# Side-chain swaps in a minibinder for ABHD10

The target is palmitoyl-protein thioesterase ABHD10.

Target sequence: MENTLVFIHGLESTSQGTKAQYFKKNFPQMIIEDYTDDFKTRMRKLEGILDGKDHLILVGSSFGGLMAAQFALDHEKRVTKLILIAPALTIEGFESAVKQKLQIPVILYHGMKDDVVDPYAVKKIAEKAFNHLEHHLVDDNHPLNNVFPHLPWSKLLCSE

Starting binder sequence: MIDFHAFPDGFTRREAFSYFALLLMRGEVTADQFRALRRLLREAHEADRKITVAEFERIMRSQ

Every structure and binding outcome here is computed, and none comes from a measurement.

## Design 1: R42K

Binder Arg42 hydrogen-bonds to the backbone of target Glu12. Would R42K outcompete the baseline, the best binder so far and initially the starting sequence?

Prediction: Plausibly not; they look evenly matched. Lysine makes no lasting contact, suggesting that the hydrogen bond is dispensable. Only improvements are carried forward, so the baseline stands.

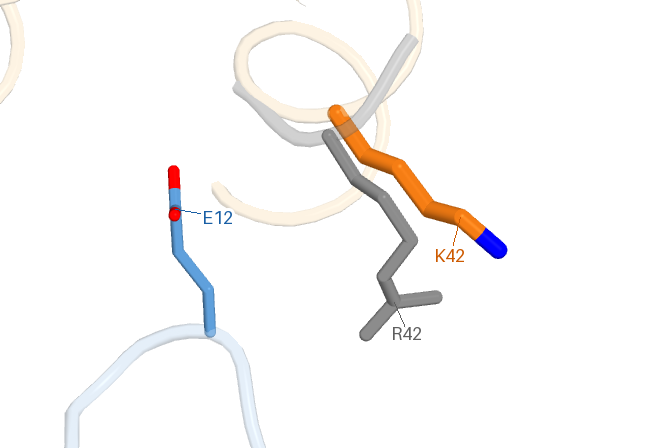
R42K beside target Glu12, with the old side chain gray, the new one orange and target residues blue. These views use one predicted model apiece and draw its polar contacts as dashes; the description keeps to bonds found in a majority of the models.

## Design 2: A21Q

Ala21, in the binder's first helix, rests against target Phe63 and Ile91. Does A21Q bind more tightly than the baseline?

Prediction: No, it is expected to bind far less tightly. No reliable bound arrangement emerges. Glutamine is probably too long and polar for this hydrophobic spot.

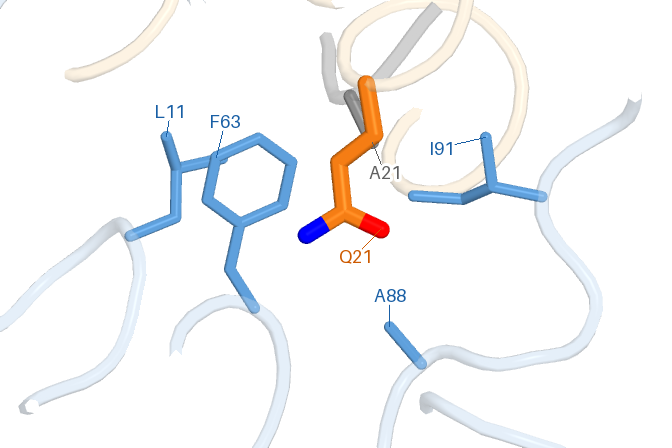
A21Q among target Leu11, Phe63, Ala88 and Ile91.

## Design 3: L41F

Leu41, in the binder's second helix, touches target Glu12. Is L41F likely to hurt the interaction?

Prediction: No, it probably stays about the same. Phenylalanine also meets Glu12, so the ring apparently fits without adding anything useful.

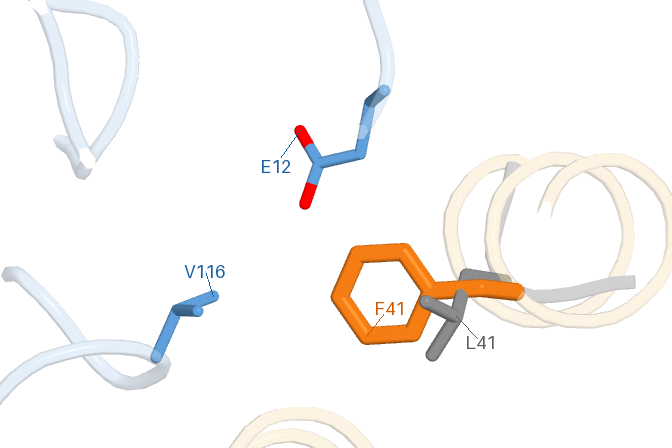
L41F with target Glu12 and Val116.

## Design 4: F20W/G27R

Binder Phe20 lies against target Leu11, while Gly27, in a binder loop, grazes target Asp38. What is F20W/G27R likely to do to binding?

Prediction: Likely diminish it greatly. The binder's placement becomes uncertain. Tryptophan may crowd Leu11, or the loop may need glycine's flexibility, but the effects cannot be separated.

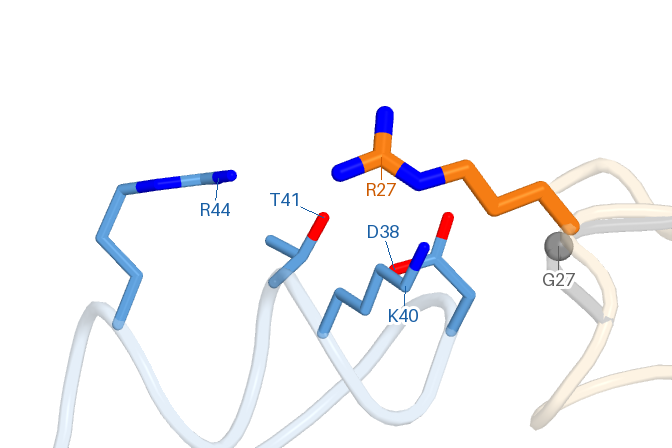
G27R near target Asp38, Lys40, Thr41 and Arg44.

## Design 5: F20M/R38H

Binder Phe20 and Arg38 contact target Leu11 and Glu12, respectively. Is F20M/R38H a weaker or stronger partner?

Prediction: Weaker, it appears. The modelled complex is too uncertain to reveal new contacts. Losing either the flat ring beside Leu11 or the positive charge near Glu12 could be responsible.

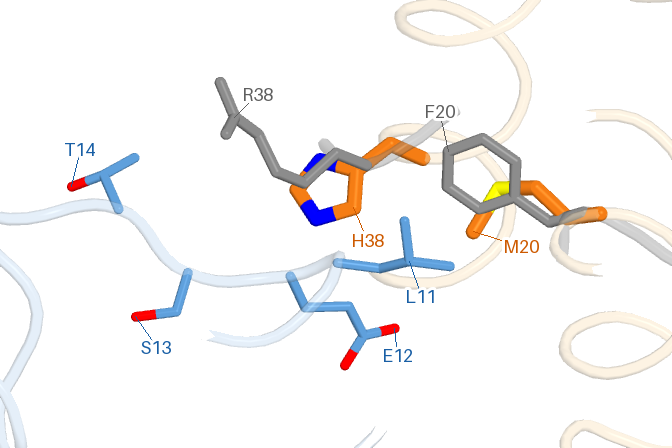
F20M/R38H with target Leu11, Glu12, Ser13 and Thr14.

## Design 6: L24V

Binder Leu24 nestles against target Leu11, Asp38 and Phe63 and shares a backbone hydrogen bond with target Phe39. Would L24V outcompete the baseline?

Prediction: Yes, plausibly it would. Valine keeps the same partners and hydrogen bond, so contacts alone do not explain the gain. A shorter side chain may let the helix settle more comfortably. L24V joins the baseline.

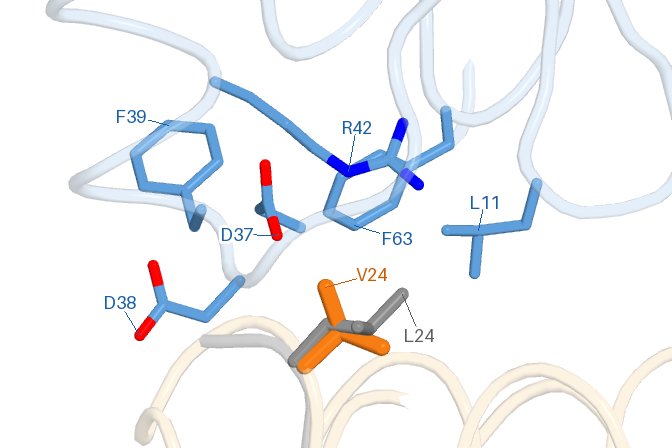
L24V among target Leu11, Asp38, Phe39 and Phe63.

## Design 7: F17Y/L41P

Binder Phe17 sits among target Leu11, Ala88, Val116 and Val117, and binder Leu41 touches target Glu12. Does F17Y/L41P bind more tightly than the baseline?

Prediction: No, computed binding is far weaker. The binder finds no convincing placement. Tyrosine may bury a hydroxyl in nonpolar surroundings, and proline may disrupt the second helix; either could suffice.

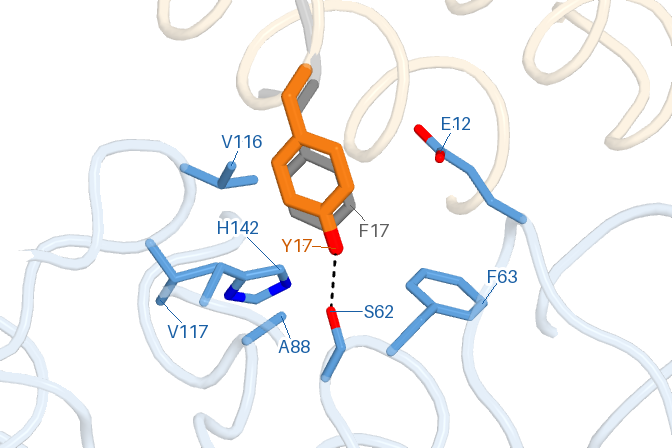
F17Y with target Ser62, Ala88, Val116, Val117 and His142.

## Design 8: A21G

The methyl group of binder Ala21 meets target Phe63 and Ile91. Is A21G likely to hurt the interaction?

Prediction: Yes, it likely does. Glycine only brushes those residues and target Leu11, and it may also loosen the helix. Since glutamine fares poorly too, this position seems to need a small nonpolar side chain.

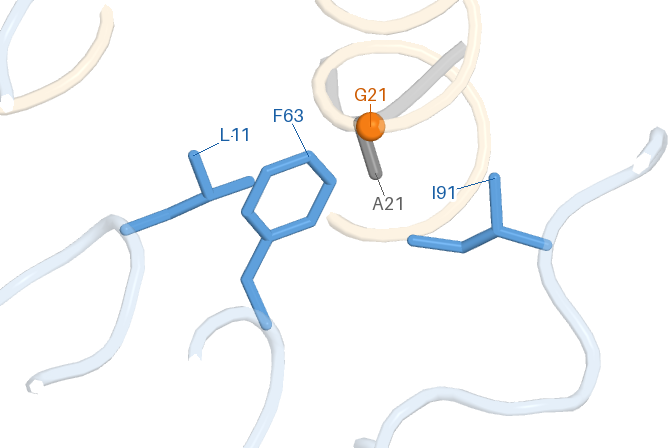
A21G beside target Leu11, Phe63 and Ile91.

## Design 9: R14L/L22I

Binder Arg14 hydrogen-bonds to the target backbone at Asp114 and Asp115 and lies along Asp115, Val116 and Asp118. Binder Leu22 touches target Glu92. What is R14L/L22I likely to do to binding?

Prediction: Likely diminish it sharply. Ile22 still meets Glu92, but Leu14 retains only the Asp115 backbone bond and the Val116 contact. Removing arginine from this acidic loop is the likelier cause, though the swaps come together.

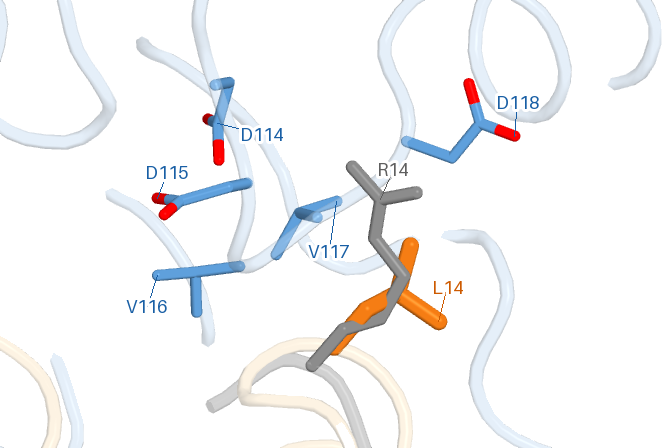
R14L along the target loop from Asp114 to Asp118.

## Design 10: F20K

The ring of binder Phe20 leans on target Leu11. Is F20K a weaker or stronger partner?

Prediction: Much weaker, it appears. No dependable binding geometry is found. Charged lysine is presumably a poor substitute for a ring covering a hydrophobic residue.

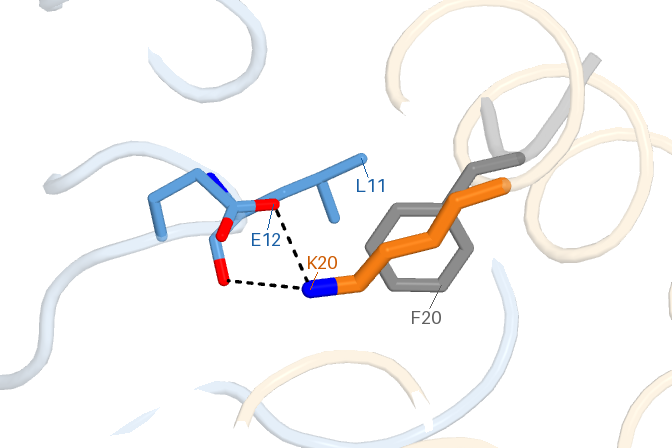
F20K near target Leu11 and Glu12.

## Design 11: R14F

Binder Arg14 engages the target's acidic loop, including the Asp114 backbone. Would R14F outcompete the baseline?

Prediction: No, plausibly it would lose by a wide margin. Phenylalanine contacts target Asp115 through Asp118 but loses the Asp114 hydrogen bond, and binder Asp48 now sits near the like-charged Asp115. As with leucine, hydrophobic contact seems unable to replace arginine's charge and hydrogen bonding.

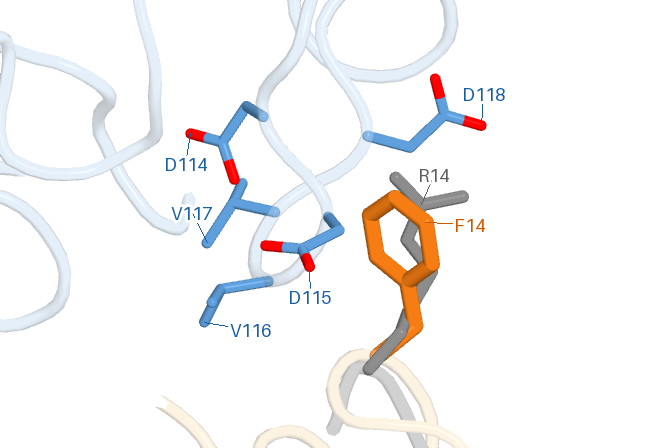
R14F along target Asp114 through Asp118.

## Design 12: F17S/M25F

Binder Phe17 contacts target Leu11, Ala88, Val116 and Val117, while binder Met25 meets target Phe39, Phe63 and Ile91. Does F17S/M25F bind more tightly than the baseline?

Prediction: No, it is expected to bind less tightly. Ser17 merely skims target Glu12 and Val116, while Phe25 keeps methionine's partners and adds target Leu66. Binder Ala21, Leu22 and Phe34 lose contact with target Ile91, Glu92 and Thr36, respectively. The missing ring at 17 may be to blame, or the new one at 25 may shift the binder.

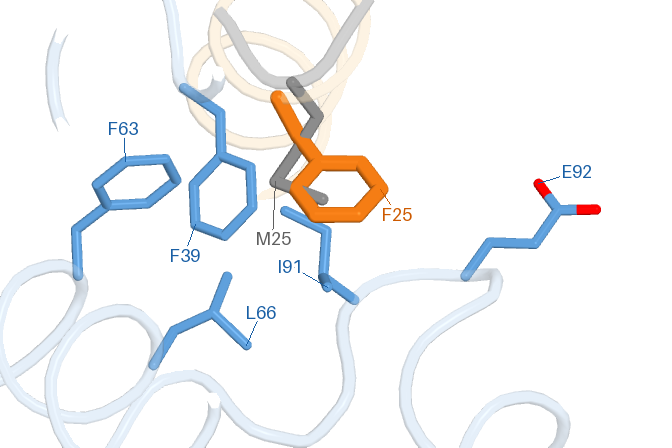
M25F among target Phe39, Phe63, Leu66 and Ile91.

## Design 13: R26E/L41V

Binder Arg26 forms a salt bridge with target Glu92, and binder Leu41 touches target Glu12. Is R26E/L41V likely to hurt the interaction?

Prediction: Yes, it likely hurts it. Val41 still reaches Glu12, but Glu92 loses both the bridge and its contact with binder Leu22. The charge reversal is the more plausible cause, though it is not isolated here.

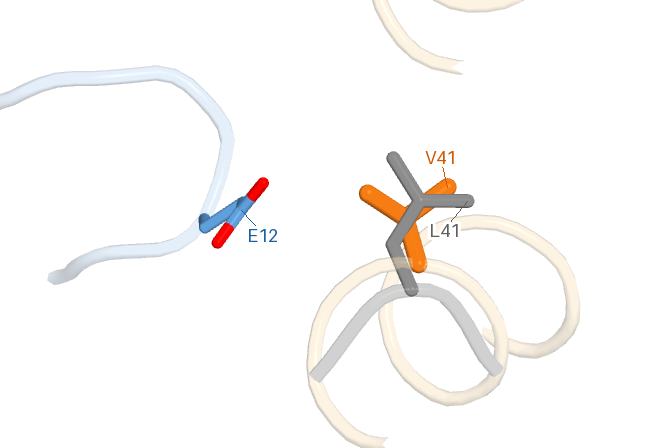
L41V beside target Glu12.

## Design 14: A31I/I51V

Neither Ala31, in the binder's second helix, nor Ile51, in a binder loop, consistently touches the target. What is A31I/I51V likely to do to binding?

Prediction: Likely enhance it. Ile31 reaches target Thr36, while Val51 stays out of contact. The larger side chain at 31 may extend the interface, although an indirect effect of Val51 is possible. Both swaps enter the baseline.

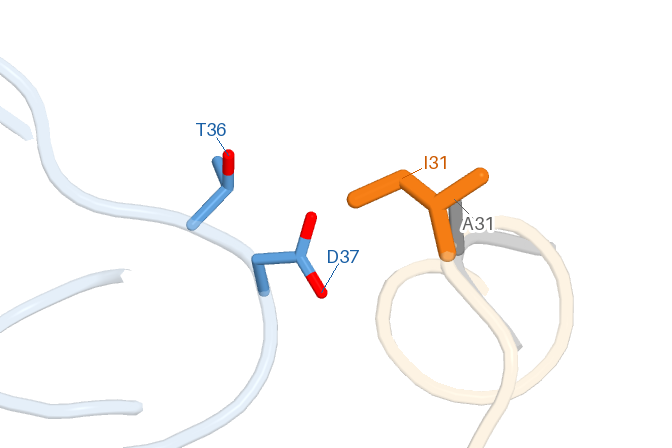
A31I with target Thr36 and Asp37.

## Design 15: R26A

Binder Arg26 pairs with the opposite charge of target Glu92. Is R26A a weaker or stronger partner?

Prediction: Weaker, it appears. The salt bridge disappears, and binder Leu22 again parts from Glu92. This single swap suggests that losing the bridge is costly even without a repelling charge.

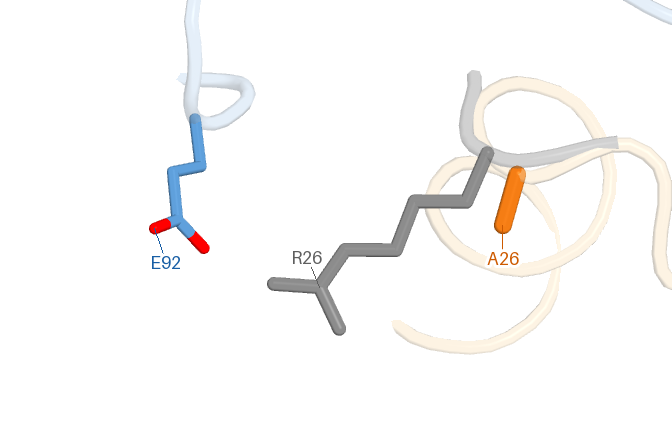
R26A beside target Glu92.

## Design 16: F34Q/R38K

In the current baseline, binder Phe34 rests on target Thr36 and Arg42, and binder Arg38 on target Leu11 and Glu12. Would F34Q/R38K outcompete it?

Prediction: Yes, plausibly it would. Gln34 hydrogen-bonds to the target's Arg42 and Asp37 backbone, while Lys38 keeps only Glu12. Binder Ile31 gains target Asp37, binder Met25 trades target Phe63 for Leu66, and binder Leu41 leaves Glu12. Glutamine may suit this polar patch better than a ring does, though neither swap can take sole credit. Both join the baseline.

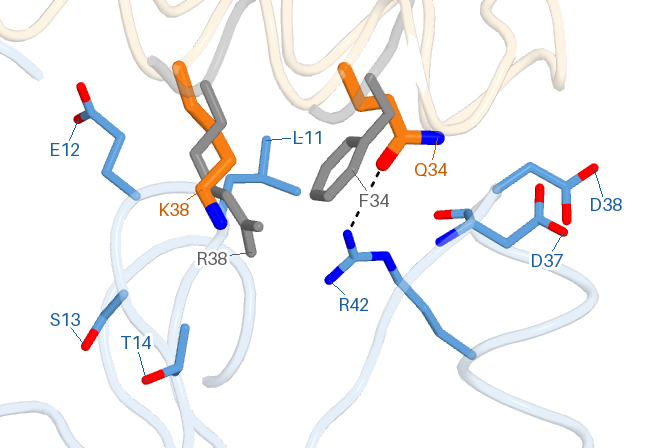
F34Q/R38K with target Leu11, Glu12, Asp37 and Arg42.

## Design 17: H5D

His5, in a binder loop, has no regular partner on the target. Does H5D bind more tightly than the baseline?

Prediction: No, modelled binding is about as tight. Aspartate finds no partner either, which probably explains why the added charge matters little.

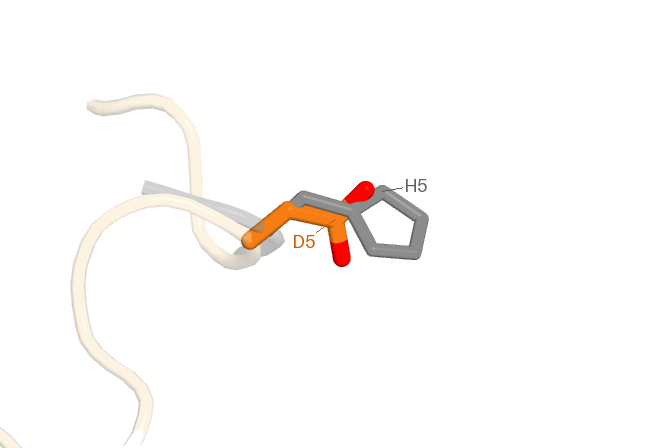
H5D, with no target residue near enough to show.

## Design 18: L22Q/A36Q

Binder Leu22 now only grazes target Ile91 and Glu92, and binder Ala36 makes no persistent contact. Is L22Q/A36Q likely to hurt the interaction?

Prediction: No, it probably stays about the same. Gln22 grazes the same pair and Gln36 remains unengaged, suggesting that both positions are peripheral. Binder Arg14 and Met25 lose packing against target Asp115 and Leu66, respectively, at no evident cost.

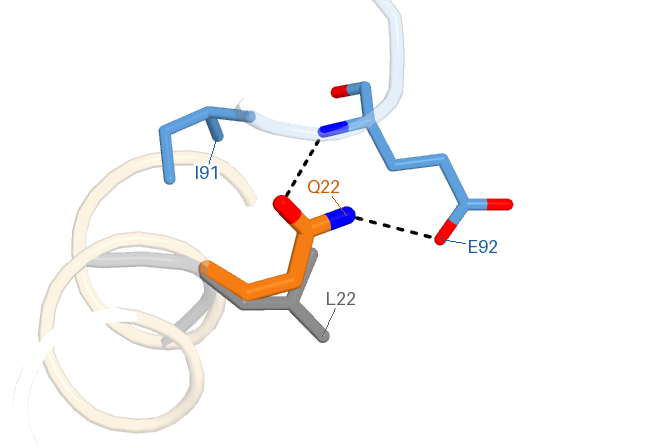
L22Q near target Ile91 and Glu92.

## Design 19: V24L/G27F

Binder Val24 contacts target Leu11, Asp38 and Phe63 and bonds to the Phe39 backbone, while binder Gly27 brushes Asp38. What is V24L/G27F likely to do to binding?

Prediction: Likely diminish it greatly. Leu24 keeps valine's contacts and Phe27 meets target Asp38 and Lys40. However, binder Gln34 loses its hydrogen bond to target Arg42, and binder Met25 loses target Leu66. Leucine reverses an earlier gain, and a bulky loop residue may also displace the helices.

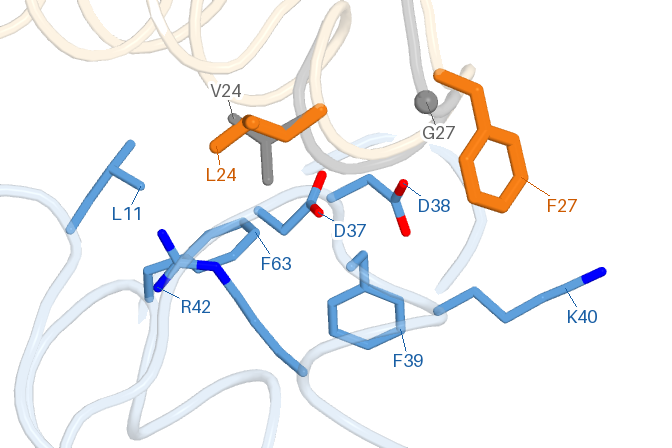
V24L/G27F among target Leu11, Asp38, Lys40, Arg42 and Phe63.

## Which design comes out best?

Design 16, carrying L24V/A31I/F34Q/R38K/I51V, is predicted to bind far better than the starting binder, and its interface is modelled with confidence.

Final sequence: MIDFHAFPDGFTRREAFSYFALLVMRGEVTIDQQRALKRLLREAHEADRKVTVAEFERIMRSQ

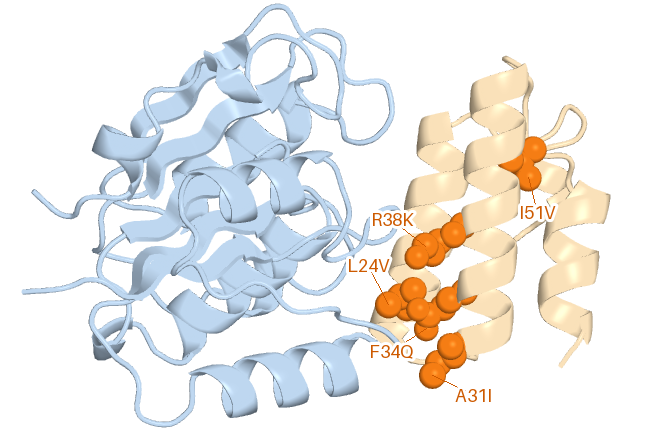
The final complex, with the target pale blue, the binder pale orange and side chains that differ from the start as orange spheres.

## What does this target want from a binder?

The predictions favor a first helix that presents a closely fitted hydrophobic face to target Leu11, Phe63, Ile91 and their neighbors. On the binder, that means a ring at Phe20, small Ala21 and compact Val24. Phe17 and Met25 complete the face, though both are changed only in paired swaps.

They also favor positive charges flanking that face, with binder Arg14 at the target's acidic loop and binder Arg26 at target Glu92. Binder Arg13 bridges to target Asp115 but is untested. On the binder's second helix, larger Ile31 and hydrogen-bonding Gln34 appear helpful near target Asp37, each alongside its companion swap.

The changes to avoid, by these predictions, are removing Arg14 or Arg26, putting polar or charged side chains into the hydrophobic face, and trimming Ala21 to glycine. Bulky replacements for Gly27 and proline in the second helix are also suspect, although that evidence comes from paired swaps.